Reading a Nanobody Interface on an Acidic Helical Surface

A single histidine stands out at this site because most of its close neighbors are acids. It lies on a helix of the target, an NADPH-dependent 1-acyldihydroxyacetone phosphate reductase from Agaricomycetes. The binder was a nanobody, which reached the site with its three variable loops, CDR1, CDR2 and CDR3. Both the structures and the outcomes described here were computed, not measured in a laboratory. Numbering runs sequentially along each chain, not by an antibody scheme.

Target sequence: MVTSPKVVLITGCSKGGIGFSLCEEFASQGCKVYATARKLESMEGFAHENIEQLKLDVTSDEDVHEVISTVIEREGRIDVVVNNAGAACMGPLIDISMDDIRRTYETNTFSIIRMAKAIIPYMAARKSGTIVNIGSVVGETPTPWSGVYASTKSAWSSSVRAL

Starting binder sequence: QVKLEESGGGLVQAGGSLRLSCAASGSTDNIFKMGWFRQAPGKEREFVADIFVLTGYTYYADSVKGRFTIYRDNYKNTVYLQMNSLKPEDTAVYYCNARVMGGGQEYWGQGTQVTVSS

Co-folded model of the target and the binder:
């Protein structure tokens, strides 16, 4: 009756990053992995066939809905969502535009909420699911030059328990 | 499995309105979206609108945006297509469609004729 593999959706999976490595680890454990990034070409070189690649801009409501709907249509479930996408906004706060601040929050904090709003109905219907929010060491140990980045990562690190 | 029952088609003058209904019955727990397609004589079946059951998200073909509204009732499993400002080019057989989660099994209604006279 079982035993479809666990379905994992991961954001921010460009080669060289933590997301890429997480995709490989989940796939090695027998999960069906959906790796996502803004550009498909940034995700070349996965070693496992059970990793599918999808284009996703986590700041777009339409993209988030379309990607999640695609996975649900194909698999019938999403068991784990890993919110790993991030953007840096570096520099003294006085020099950073409000638009840059908004974009950093859109990527690092609001995208978590956007993803949750799109996935929770499906997880709730199954009464099962896990949302993992990747925290940065910068977000938990702020530095003077990373103030905006640290505040966006700290905000969603705090929200991990909202589920 | 899933059974789709359509109603609401008919003849209407250009500029008029109709509301189509599609009731789903049977094994409906896994339906993740429902929608409408249409097929005019001699043309391919084309997408009109759909709605995602659990999230309420809706999509529309460009040709009907602003004129048609898809929605479902509070008791679910029935989807409506409110068609306003109808044009002769909206004349077609309208088919209800449902898709289930996991593998994308589709179900279709028998179709209902909509005729818009000029």

The histidine is the target's H65, with D61, E62 and E66 nearby. In the starting model, the binder's CDR2 residues F52, Y57 and Y59 packed against it, while L54 and T55 reached the target's P121 and Y122. From CDR1, F32 covered the target's I72 and E73. In CDR3, R99 formed a salt bridge with E73, M101 packed on I72 and Y122, and G102 and G103 made backbone hydrogen bonds to the 72–74 stretch.

The first round tested T55V/Y59L in CDR2. Predicted binding was unchanged, so the parent sequence stayed. V55 kept the contacts with P121 and Y122 and added H65, while L59 exchanged H65 for E62. The binder's Y57 gained contacts with D61 and E62, but G103 lost its backbone bond with R74. These gains and losses may have roughly cancelled.

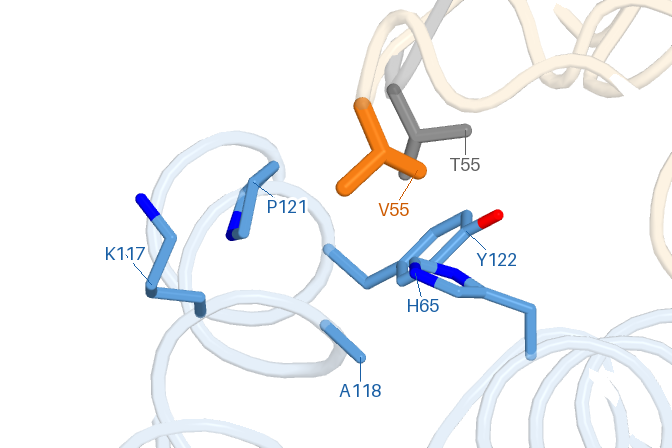
Close-up of T55V, with the old side chain gray, the new one orange, and target residues H65, K117, A118, P121 and Y122 blue. Throughout, dashed lines are the polar contacts of just the one model drawn; the description keeps to bonds found in a majority of the models.

The second round moved to CDR3 with R99Q/G104S. The variant ranked far lower and was dropped. R99 had held a salt bridge with the target's E73, and G104 had touched E73 only lightly; neither replacement could be placed reliably. Neutral glutamine cannot restore the lost charge pairing, a likely factor, though the edits were not separated.

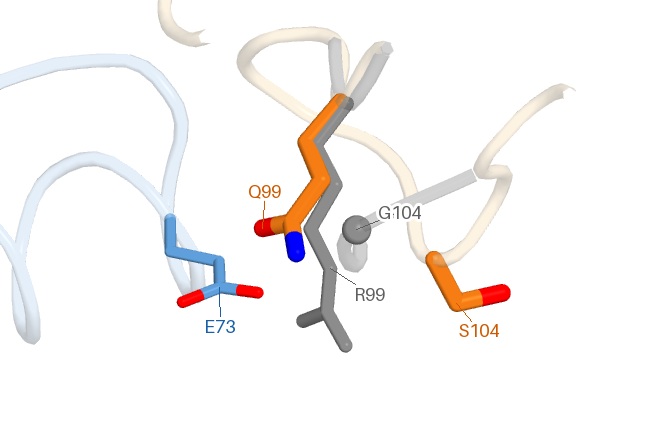
Close-up of R99Q/G104S laid onto the earlier design's pose, with target residue E73.

Next came G102Q, a single edit at the CDR3 tip. It ranked lower, and the parent sequence remained in place. Q102 kept its backbone bond with the target's E73 but lost the one with I72, and its side chain packed on E75 instead. The neighboring G103 also lost its bond with R74. Glutamine's added bulk may have disturbed this close backbone contact.

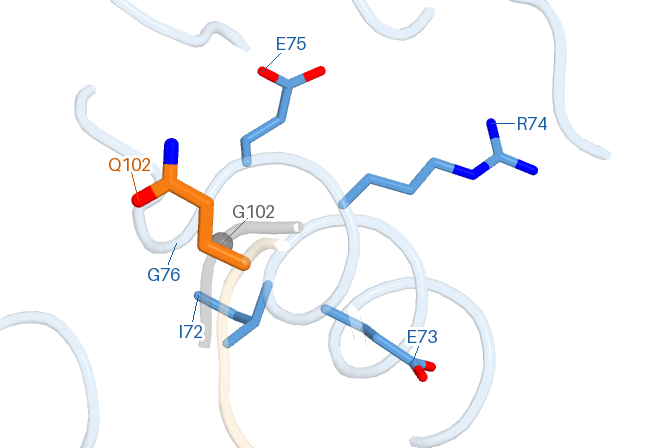
Close-up of G102Q, with target residues I72, E73, R74, E75 and G76.

The fourth round placed two acids side by side in CDR2, T55D/G56D. The modelled interaction got weaker, and the edits were not kept. D55 gained a hydrogen bond to the target's H65 but gave up the packing on P121 and Y122. Position 56 had no steady contact before or after. Two added negative charges near E62 and E66 may have been unfavorable, but the pair does not show which edit mattered.

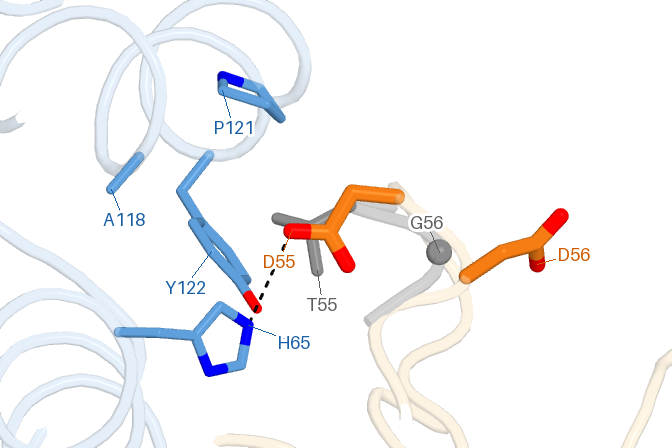
Close-up of T55D/G56D, with target residues H65, A118, P121 and Y122.

T55Q then tested position 55 alone. Predicted binding was strongly reduced, so T55 stayed. Threonine had packed on the target's P121 and Y122, whereas Q55 had no reliable placement. Glutamine's longer, flexible side chain may have been hard to settle there.

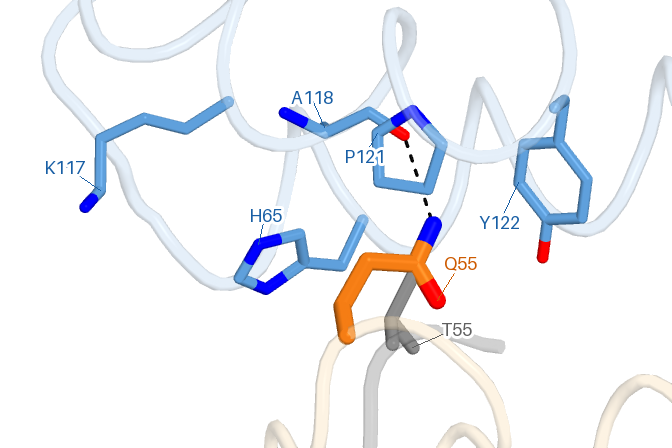
Close-up of T55Q, with target residues H65, K117, A118, P121 and Y122.

In the sixth round, Y59R put a positive charge at the edge of CDR2. The rank barely moved, and the parent sequence was retained. R59 exchanged packing on H65 for a salt bridge with the target's E66. Y57 also gained a contact with D61 and a side-chain hydrogen bond to the backbone of E62, while T55 shifted from Y122 toward A118. On paper this looks like an improvement; the contacts do not explain why none was predicted.

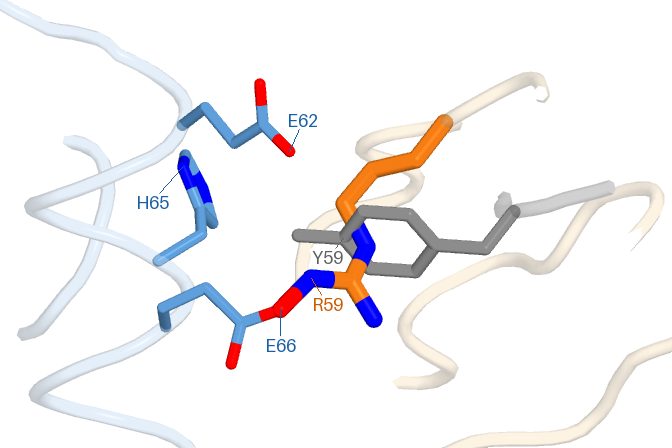
Close-up of Y59R, with target residues E62, H65 and E66.

Y57M/R99K spanned CDR2 and CDR3. This pair, too, left predicted binding unchanged and was not carried forward. K99 preserved the salt bridge with the target's E73, as expected from its matching charge. M57 left H65 for A118, while the binder's D50 took up contact with H65 and K33 bonded to S69. Against that, T55 and M101 lost Y122, and G103 lost its bond with R74.

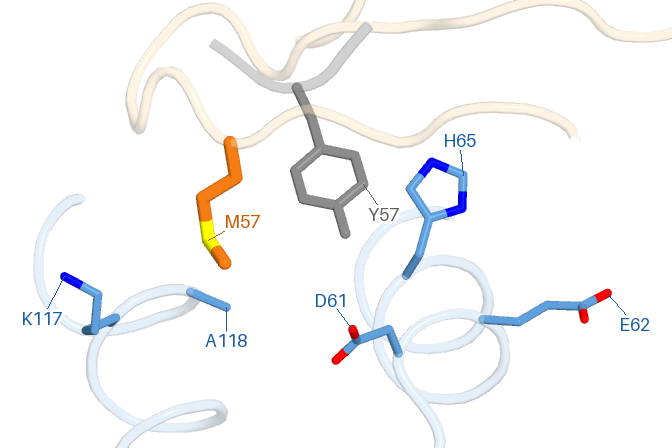
Close-up of Y57M, with target residues D61, E62, H65, K117 and A118.

The eighth round trimmed two aromatic residues in CDR2, F52L/Y57F. It ranked level with the parent sequence, which stayed. L52 still packed on the target's H65 and S69, and F57 held H65 while adding D61 and E62. The binder's G103 lost its bond with R74. Both replacements remained hydrophobic, which may be why the packing survived.

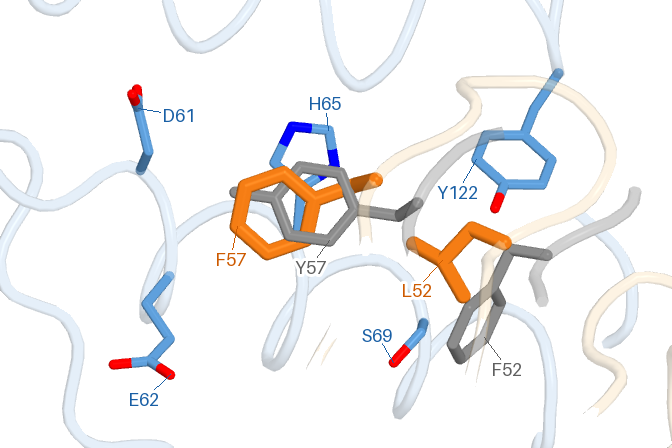
Close-up of Y57F/F52L, with target residues D61, E62, H65, S69 and Y122.

F52I, tried alone, ranked lower and was set aside. The phenylalanine had packed on the target's H65 and S69; the isoleucine could not be placed with confidence. Leucine had held those contacts in the previous pair, so hydrophobicity alone does not settle the matter. Isoleucine's different branching may fit less well.

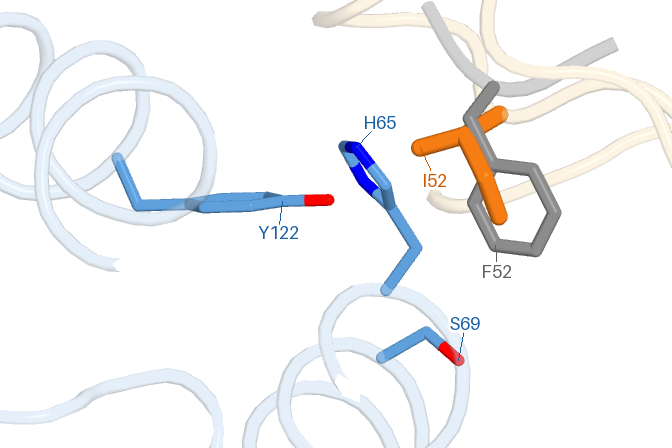
Close-up of F52I, with target residues H65, S69 and Y122.

The tenth round joined F52Q in CDR2 with E106Q in CDR3. It ranked higher and became the new parent sequence. Q52 replaced packing on H65 and S69 with side-chain hydrogen bonds to the backbone of H65 and to Y122. Position 106 had no steady contact either way, though losing a negative charge may suit an acidic surface. K33 also gained a bond to the target's S69. The pair leaves the credit undivided.

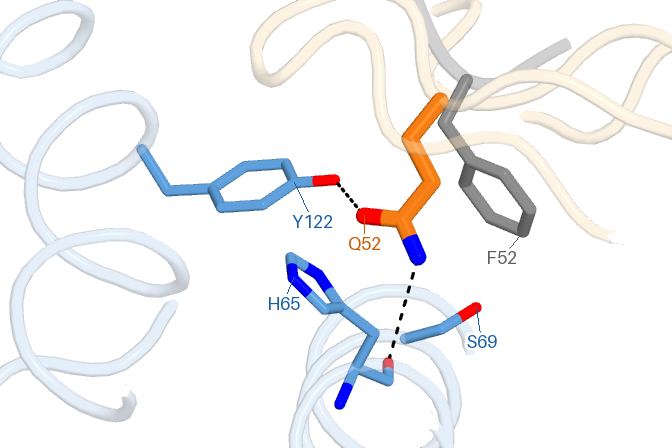
Close-up of F52Q, with target residues H65, S69 and Y122.

Y59R was now tried again, on this new parent. Predicted binding improved, and R59 was carried forward. The tyrosine had been packing on the target's E62; the arginine packed on E66 and formed a salt bridge with it. Opposite charges offer a plausible reason, but the same edit had changed nothing on the starting sequence, so its value seems to depend on its surroundings.

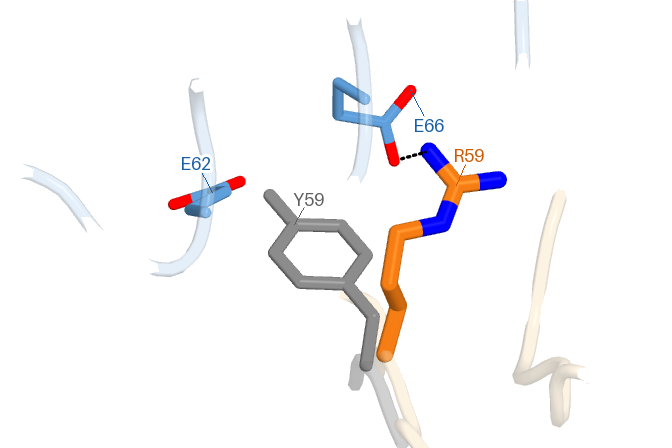
Close-up of Y59R, with target residues E62 and E66.

The next edits, Q52F/G103E, restored the phenylalanine and put an acid in CDR3. The variant ranked lower, so Q52 and G103 stayed. F52 regained packing on the target's H65 and S69 but gave up the bond to Y122. E103 kept its backbone bond with E73 and lost the one with R74, while G104 lost its own bond with E73. A new negative charge near E73 may have hurt, though the pair cannot prove it.

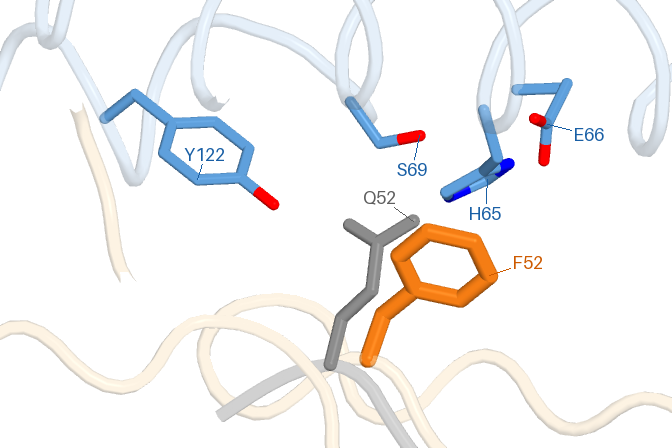
Close-up of Q52F, with target residues H65, E66, S69 and Y122.

Round thirteen paired Q52F with T55D. The modelled interaction got stronger, and both edits entered the parent sequence. F52 again packed on the target's H65 and S69, in place of the glutamine's bond to Y122. D55 exchanged packing on P121 for a hydrogen bond to H65, a sensible polar partner for an acid. Each edit had earlier appeared in a lower-ranking pair, so the gain belongs to the combination.

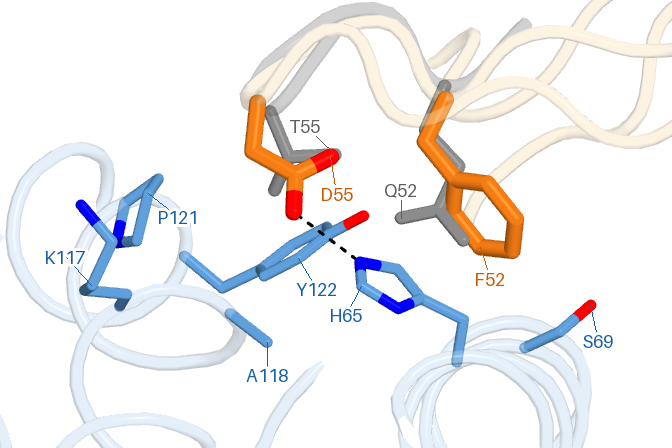
Close-up of T55D/Q52F, with target residues H65, S69, K117, A118, P121 and Y122.

F32D/G102T changed CDR1 and CDR3 together. It ranked far lower, and the parent sequence held. F32 had packed on the target's S69, I72 and E73; D32 turned to Y122. T102 lost the backbone bonds with I72 and E73 and packed on A125 as the whole pose shifted. Trading an aromatic ring for an acid near E73 may have contributed, but the edits were not separated.

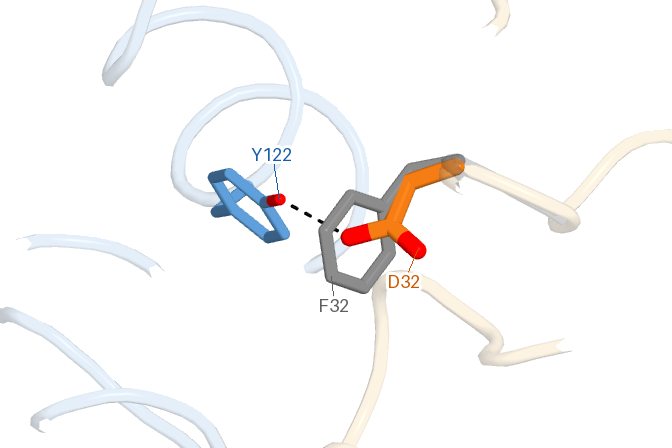
Close-up of F32D, with the old binder laid onto the new pose and target residue Y122.

K33L/R59I removed two positive charges. Predicted binding was reduced, and neither edit was kept. L33 lost the hydrogen bond to the target's S69, and I59 exchanged the salt bridge with E66 for packing on E62. A new bond from Q106 to E73 did not make up the difference. Losing positive charge beside so many acids is a likely reason.

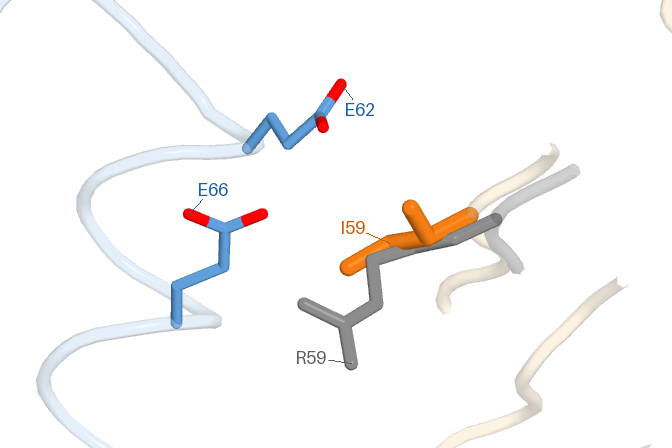
Close-up of R59I, with target residues E62 and E66.

F32S/F52Q replaced two aromatic residues with polar ones. The result ranked far lower, leaving the parent sequence unchanged. S32 made only slight contact with the target's I72, E73 and Y122. Q52 bonded to the backbone of H65 but no longer packed on S69. K33 gained a salt bridge with E73, yet the lost aromatic surface probably weighed more.

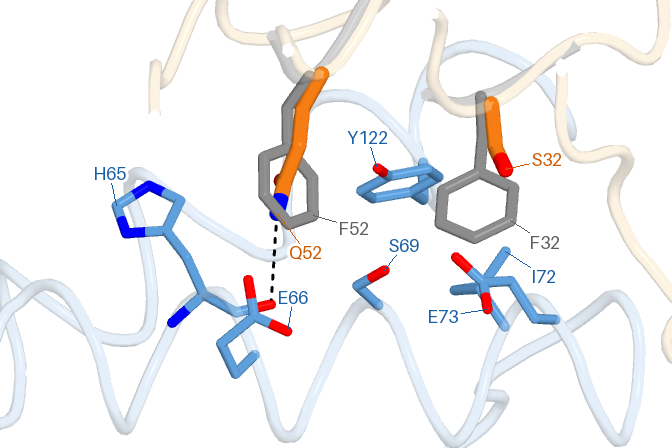
Close-up of F32S/F52Q, with target residues H65, E66, S69, I72, E73 and Y122.

The best design overall was therefore the parent sequence set in round thirteen. It differed from the start by T55D, Y59R and E106Q, with F52 restored, and it ranked far higher than the start.

Final binder sequence: QVKLEESGGGLVQAGGSLRLSCAASGSTDNIFKMGWFRQAPGKEREFVADIFVLDGYTRYADSVKGRFTIYRDNYKNTVYLQMNSLKPEDTAVYYCNARVMGGGQQYWGQGTQVTVSS

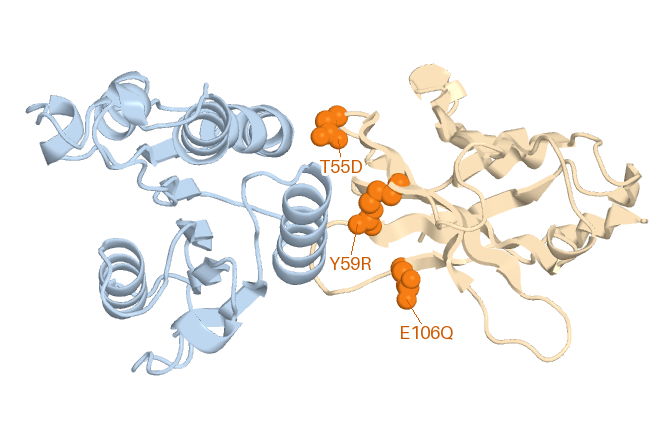
The whole final complex, with the target pale blue, the binder pale orange, and side chains that differ from the start as orange spheres.

What, then, does this target want from a binder? The predictions favored positive charge facing its acids: arginine or lysine at 99 for E73, and arginine at 59 for E66, though the gain at 59 depended on context. K33 added a bond to S69. They favored an aromatic residue at 32, where aspartate and serine both appeared in much lower-ranking pairs. At 52, phenylalanine served the best design; leucine was tolerated in a pair, isoleucine alone was not, and glutamine gave mixed results. At 55, aspartate could engage H65, but its benefit appeared only alongside F52, while glutamine ranked far lower. Y57 supported the H65 region, and L54 and M101, never varied, supplied hydrophobic contact. Glycines at 102 to 104 kept the CDR3 backbone close to the target; replacing G102 alone ranked lower, and the evidence at 103 and 104 came only from pairs. The predictions advise against removing positive charge here, adding acids near E73, or giving up the aromatic contact at 32.